# Nanobody recognition of a Macrococcus glutaredoxin family protein

A tyrosine on a helix, beside a patch of hydrophobic strand residues, distinguished the site on the target, a glutaredoxin family protein from Macrococcus sp. DPC7161. Every structure and binding outcome described here was computed, not measured.

Target sequence: MILFTQPNCGLCVDAKIQLDLIKEELKSQSLEIEEINIQTNEDLLQQYMLRVPVLIYRDHIIQEGNIDFVTVLDKLKSLT

Starting nanobody: QVKLQESGGGLVQPGESLTLSCAVSVRDLKIIMLGWYRQAPGKQREMVASIVTEYFKMYLDSVKGRFTVSRDNTKNTVKLQMNSLKPEDTAIYYCNALLRRGDEYNEYWGQGTQVTVSS

Predicted structure:
Amino acid sequence: MILFTQPNCGLCVDAKIQLDLIKEELKSQSLEIEEINIQTNEDLLQQYMLRVPVLIYRDHIIQEGNIDFVTVLDKLKSLT
Amino acid sequence: QVKLQESGGGLVQPGESLTLSCAVSVRDLKIIMLGWYRQAPGKQREMVASIVTEYFKMYLDSVKGRFTVSRDNTKNTVKLQMNSLKPEDTAIYYCNALLRRGDEYNEYWGQGTQVTVSS
């Protein structure tokens, strides 16, 4: 999974907390999340600066802005 | 050390195809994103295509449907398949890599390979 974030982003901090809970819930499935700071690339920044945090699984945006435990788990179950 | 080695550029006629390849040599760094940029004489460098995973790709609007970026999962190689080439695609094409060590990100660039589409 990919999580787009940026520094000084309260919603991004909240998203990481939710994803830590999700990783504990899905521990047996070895969930890998790659966090990418959008400020490290100008094209990522231009595309995502008003949208972060953005959680992506494969070619699907799972959630953006507010990322919550229940919605992410439900969507992951429907895509696996 | 990080090394980016581009290949596959050349002179072609309109409507022909080229495949660009870039091999990325790294140690102790994670490859986050790979991509292709181009710069024509007198113009600014622009993103042509970028890839994070086989499911996450970005393209310049003018190349959508003609160009395809791909990443080899085992060789740290990014390729750009360029079909239906036009004179306006003439540029130096640069390989780009976004690499990570811990919380530190750095961009690296290749030397460039010339693509010329005759007018």

Residues are numbered sequentially along each chain, not by an antibody scheme. In the starting model, the binder's CDR2 covered target Ile2, Phe4, Tyr48 and Ile56 and reached the Arg58–Asp59 loop. CDR1 and CDR3 met the target's Glu34–Ile36 strand and the region around Thr40. Each variant was compared with the parent sequence, meaning the best design at that point.

## CDR2 at the hydrophobic patch and adjoining loop

Phe56→Tyr in CDR2, together with Glu107→Asn in CDR3, improved predicted binding. The ring still lay against target Ile2, Phe4 and Ile56, and now hydrogen-bonded to target Tyr48. Position 107 exchanged a hydrogen bond to target Asn41 for one to the Thr40 backbone. Either change could have helped, and both were carried forward.

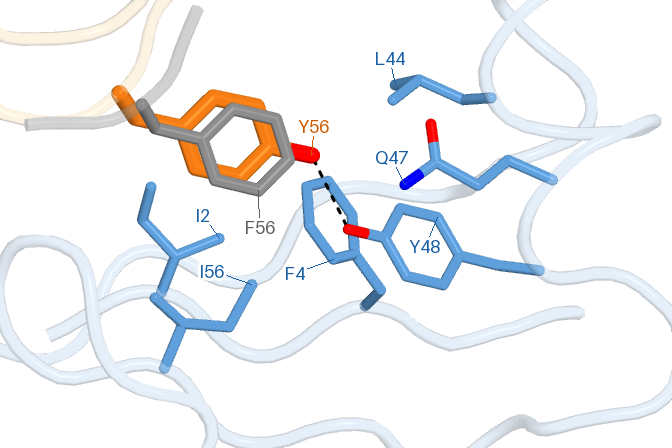
Phe56→Tyr near target Ile2, Phe4, Tyr48 and Ile56, with the old side chain gray, the new one orange and target residues blue. Here and below, any dashes link polar atoms that lie close in one sampled model; the description keeps to bonds found in a majority of the models.

With Lys57→Arg in CDR2, predicted binding improved. Lysine had made no stable target contact, whereas arginine formed a hydrogen bond through its backbone to target Asp59. Because both residues have the same backbone groups, the effect may have been indirect, through the positioning of the loop. The mutation joined the parent sequence.

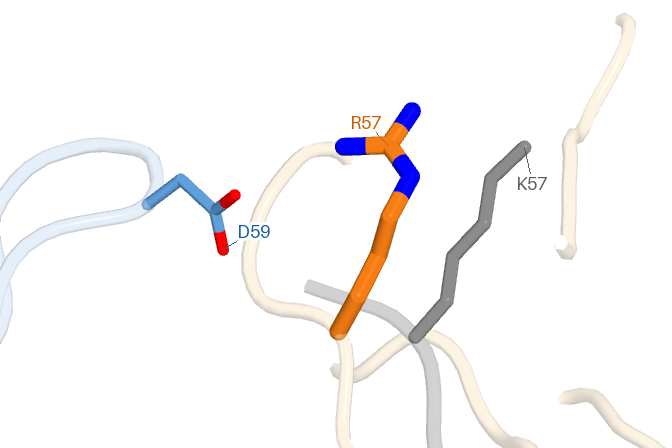
Lys57→Arg beside target Asp59.

## CDR1 and CDR3 along the target strand

Combining Ile32→Leu in CDR1 with Tyr105→Leu in CDR3 reduced predicted binding. Leu32 kept contact with target Ile36 and added Glu34, while Leu105 still touched target Thr40. Hydrogen bonds appeared elsewhere, but the one from binder Arg57 to target Asp59 disappeared. These mixed changes did not clearly explain the result, and neither mutation was kept.

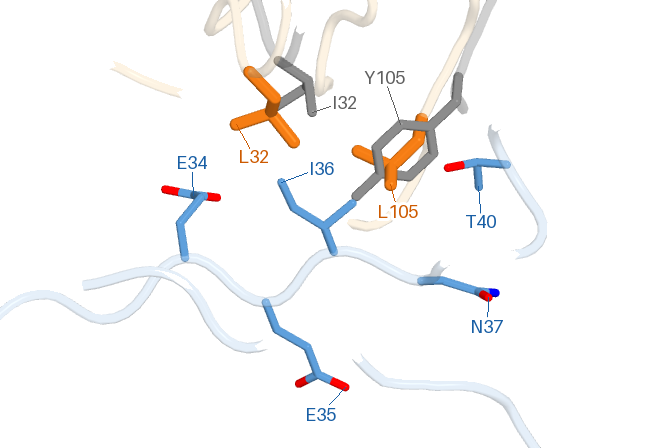
Ile32→Leu and Tyr105→Leu with target Glu34, Ile36 and Thr40.

## The aromatic pair in CDR2

Tyr56→Leu greatly reduced predicted binding. Tyrosine had spanned target Phe4, Tyr48, Ile56, Asp59 and Ile61, but leucine reached only Phe4 and Ile56 and could not hydrogen-bond to Tyr48. The neighbouring bond from binder Arg57 was also lost. Hydrophobicity alone seemed insufficient here, and tyrosine stayed.

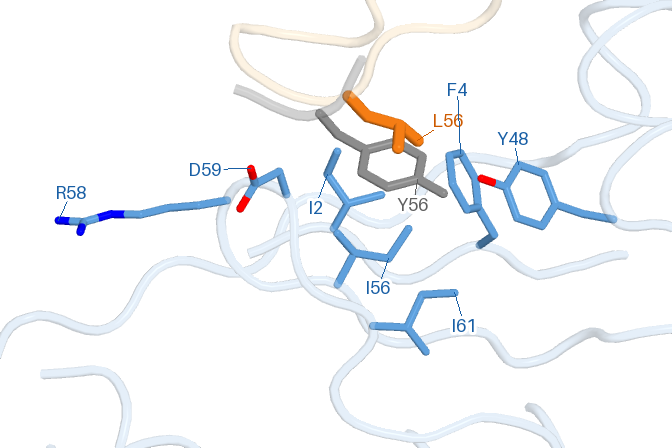
Tyr56→Leu among target Phe4, Tyr48, Ile56, Asp59 and Ile61.

After Tyr55→Asp, predicted binding was sharply reduced. Tyr55 had rested against target Arg58, and the variant could not be placed reliably on the target. Although aspartate can pair with arginine, a broad ring may have mattered more than an opposite charge. The parent sequence was retained.

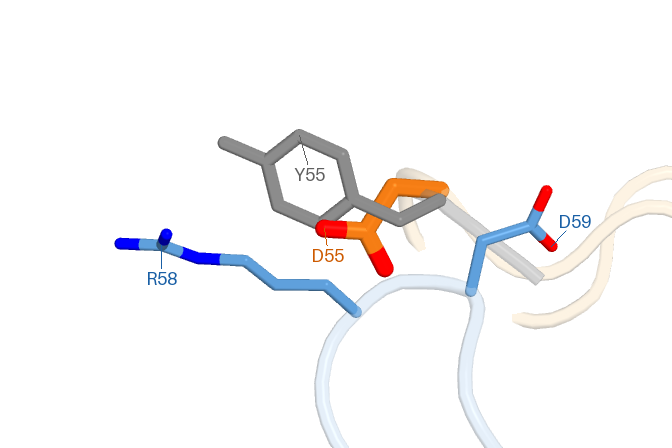
Tyr55→Asp near target Arg58 and Asp59.

## Around target Glu34, Thr40 and Asn41

Lys30→Arg in CDR1 and Leu98→Phe in CDR3 together greatly improved predicted binding. Arg30 preserved the salt bridge to target Glu34. Leu98 had only grazed target Thr40 and Asn41, whereas the larger phenylalanine packed against both, and binder Met33 lost its contact with Asn41. Better filling of this space was a plausible cause, although neither mutation was tested alone. Both entered the parent sequence.

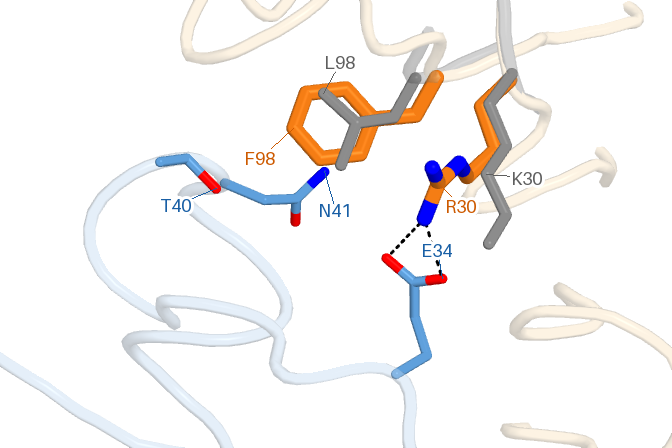
Leu98→Phe and Lys30→Arg with target Glu34, Thr40 and Asn41.

## CDR2 and its flanking contacts

The variant carrying Ile32→Val and Tyr56→Asn showed greatly reduced predicted binding and was discarded. No dependable bound arrangement emerged. Valine shortened a side chain that had touched target Glu34 and Ile36, while asparagine removed the ring from the hydrophobic patch. Either loss of surface could have contributed.

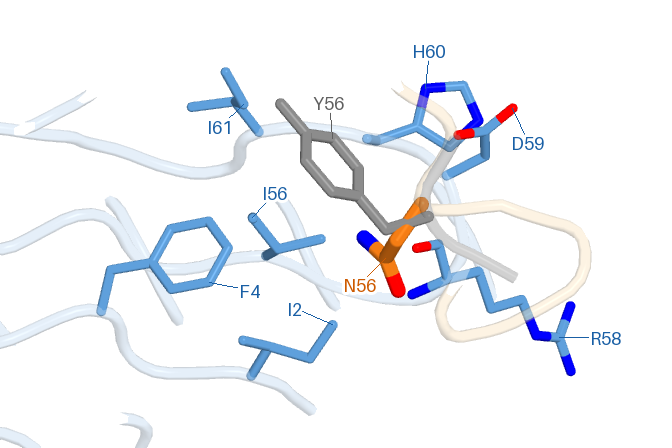
Tyr56→Asn, laid onto the earlier design's pose, near target Phe4, Ile56 and Ile61.

Predicted binding was markedly reduced by Tyr55→Ala with Arg57→Lys, and the parent sequence stood. Alanine removed the ring that had met target Arg58, and lysine reversed the mutation associated with the bond to target Asp59. Both may have loosened the hold on that loop, but the variant's placement was too uncertain to tell.

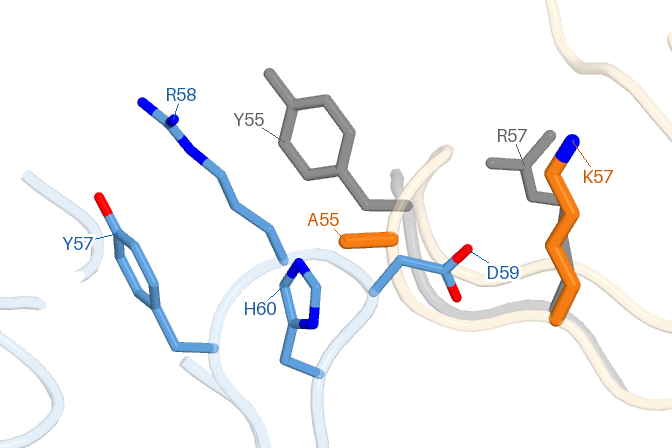
Tyr55→Ala and Arg57→Lys, laid onto the earlier design's pose, beside target Arg58 and Asp59.

Pairing Tyr56→Thr with Tyr105→Asn strongly reduced predicted binding. Small polar side chains replaced the rings that had covered the hydrophobic patch and target Thr40, and the model gave no trustworthy complex. Threonine has a hydroxyl but probably lacked the reach to use it as tyrosine had. Both tyrosines were kept.

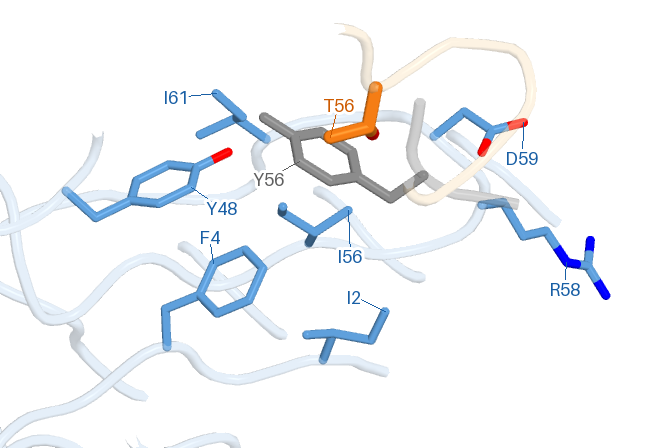
Tyr56→Thr with target Phe4, Tyr48, Ile56 and Ile61.

When Tyr56→Pro accompanied Arg57→Lys, predicted binding was greatly reduced. The parent residues had hydrogen-bonded to target Tyr48 and Asp59, respectively, while the variant's contacts could not be assigned. Proline lacks an aromatic ring and restricts the backbone, so it may also have distorted CDR2. Neither mutation was adopted.

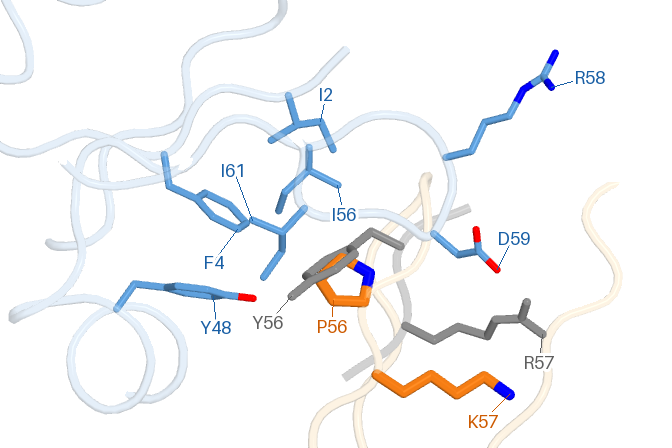
Tyr56→Pro and Arg57→Lys near target Phe4, Tyr48 and Asp59.

Tyr56→Phe plus Tyr105→Ala reduced predicted binding. Phe56 kept target Phe4, Ile56, Asp59 and Ile61 but lost both packing and hydrogen bonding with Tyr48. Ala105 no longer reached target Thr40. The surviving ring at position 56 may have made this decline smaller than those with non-aromatic replacements. The variant was set aside.

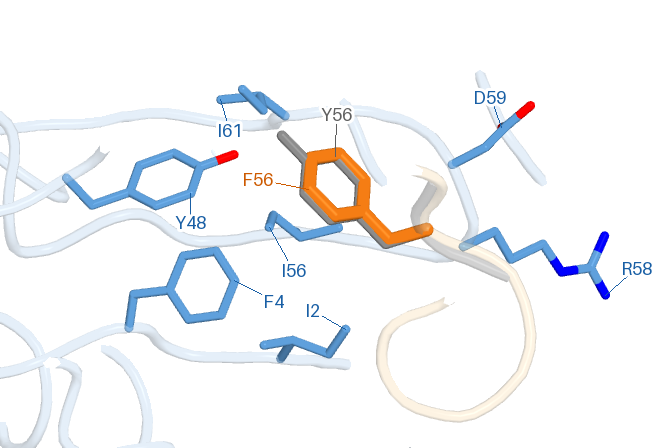
Tyr56→Phe among target Phe4, Tyr48, Ile56, Asp59 and Ile61.

## CDR1 against the target helix

Met33→Trp in CDR1 left predicted binding greatly reduced. The flexible methionine had lain against target Leu44, and no reliable pose was found with tryptophan. Its rigid double ring may have been too bulky for the space beside the helix. Methionine remained.

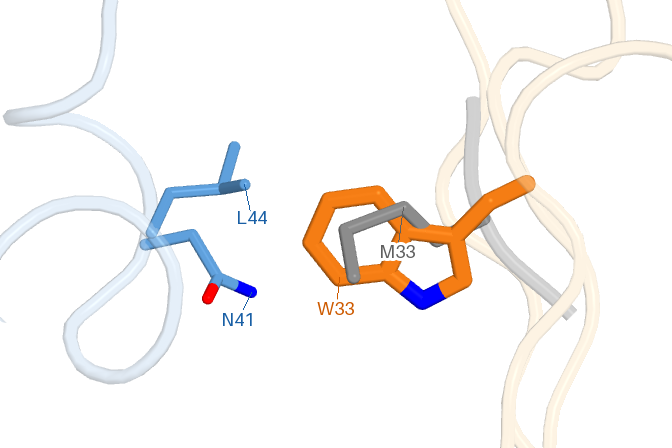
Met33→Trp beside target Asn41 and Leu44.

## The loop bearing target Arg58

Introducing Tyr55→Ala with Tyr105→Leu sharply reduced predicted binding. The two rings had contacted target Arg58 and Thr40, and without them the binding geometry was unresolved. Leu105 had preserved the Thr40 contact in an earlier variant, which pointed tentatively to position 55. Neither change was carried forward.

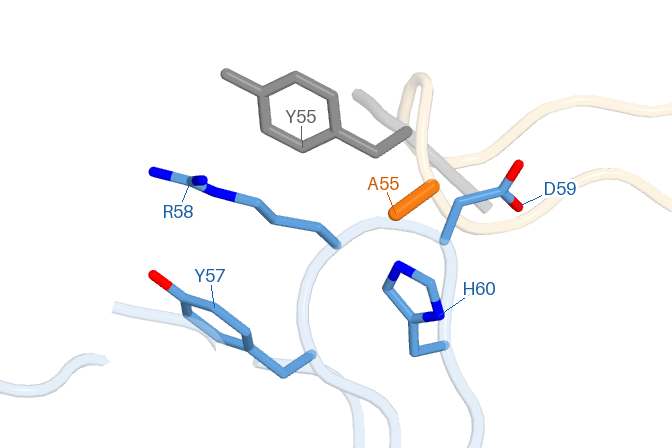
Tyr55→Ala, laid onto the earlier design's pose, near target Arg58 and Asp59.

Tyr55→Lys on its own greatly reduced predicted binding and was rejected. Lysine still touched target Arg58, but binder Tyr56 lost contact with target Phe4. A flexible, positive chain was probably a poor substitute for a neutral ring beside arginine. With aspartate also unfavourable, neither charge had replaced tyrosine successfully.

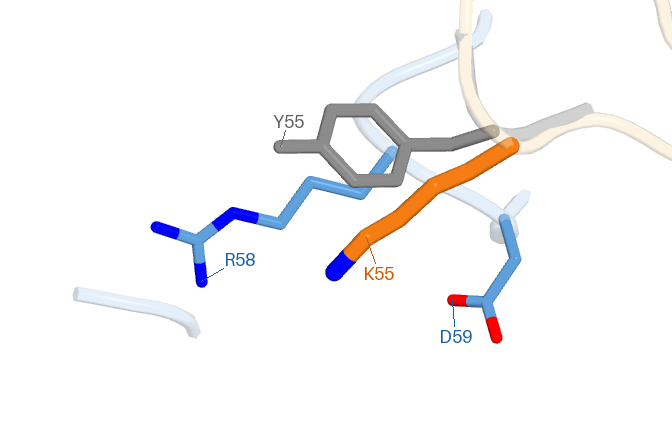
Tyr55→Lys with target Arg58 and Asp59.

## The hydrophobic patch and the CDR3 contact at target Thr40

For Val52→Leu in CDR2 with Phe98→Leu in CDR3, predicted binding was strongly reduced. Val52 had sat against target Ile2 and Phe4, and Phe98 against target Thr40 and Asn41. Crowding at the first site and underfilling at the second were both possible, but the model was too uncertain to show either. The parent sequence was kept.

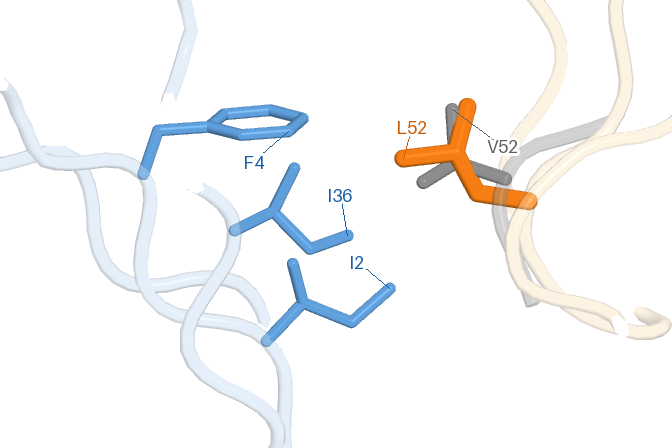
Val52→Leu near target Ile2, Phe4 and Ile36.

Restoring two starting residues, through Tyr56→Phe and Phe98→Leu, greatly reduced predicted binding. Phe56 kept the tyrosine's packing partners but lacked the hydrogen bond to target Tyr48, and Leu98 again only brushed target Thr40 and Asn41. This suggested that the hydroxyl, the ring at position 98, or both mattered even with binder Arg30 present. The reversions were dropped.

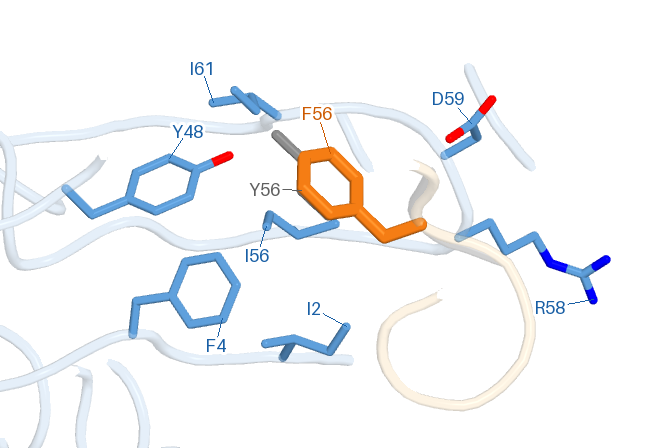
Tyr56→Phe with target Phe4, Tyr48, Ile56 and Ile61.

Tyr56→Leu combined with Phe98→Leu gave markedly reduced predicted binding. Rings were removed from both the hydrophobic patch and the contact with target Thr40 and Asn41, and no credible docking remained. Tyr56→Leu alone had already been very costly, so the share due to position 98 was unclear. The variant was not retained.

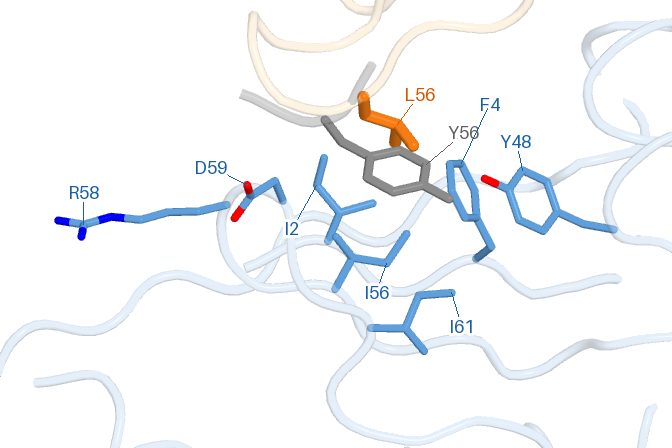
Tyr56→Leu near target Phe4, Tyr48, Ile56 and Ile61.

## The whole interface

The best design carried Lys30→Arg, Phe56→Tyr, Lys57→Arg, Leu98→Phe and Glu107→Asn. Its predicted binding was greatly improved over the start, and its interface was modelled with confidence.

Final nanobody: QVKLQESGGGLVQPGESLTLSCAVSVRDLRIIMLGWYRQAPGKQREMVASIVTEYYRMYLDSVKGRFTVSRDNTKNTVKLQMNSLKPEDTAIYYCNAFLRRGDEYNNYWGQGTQVTVSS

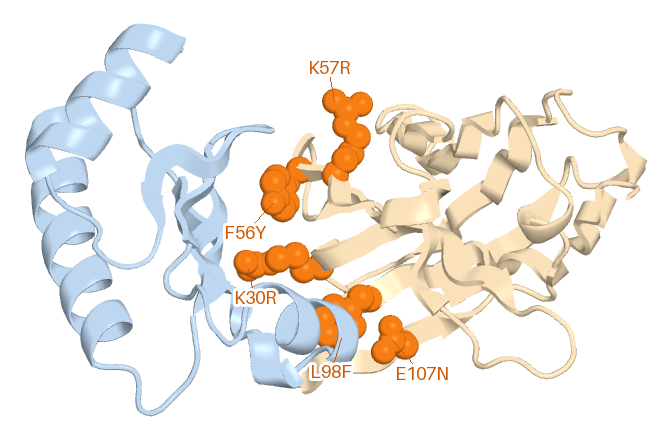
The final complex, with the target pale blue, the binder pale orange and side chains that differ from the start shown as orange spheres.

The predictions favoured an aromatic pair in the binder's CDR2, with Tyr56 covering the hydrophobic patch and hydrogen-bonding to target Tyr48, and Tyr55 lying against target Arg58. Single mutations supported both, along with arginine over lysine at position 57 and methionine over tryptophan at 33. Paired mutations gave less direct support to rings at 98 and 105 against target Thr40, and to keeping the hydrophobic Val52 and Ile32. Binder Arg30 and Arg100 supplied positive charges for target Glu34, whereas binder Asn107 had no steady contact in the final model. The changes to avoid, by these predictions, were non-aromatic residues at 56, charged or very small ones at 55, a bulky ring at 33, and probably smaller side chains at 98 and 105.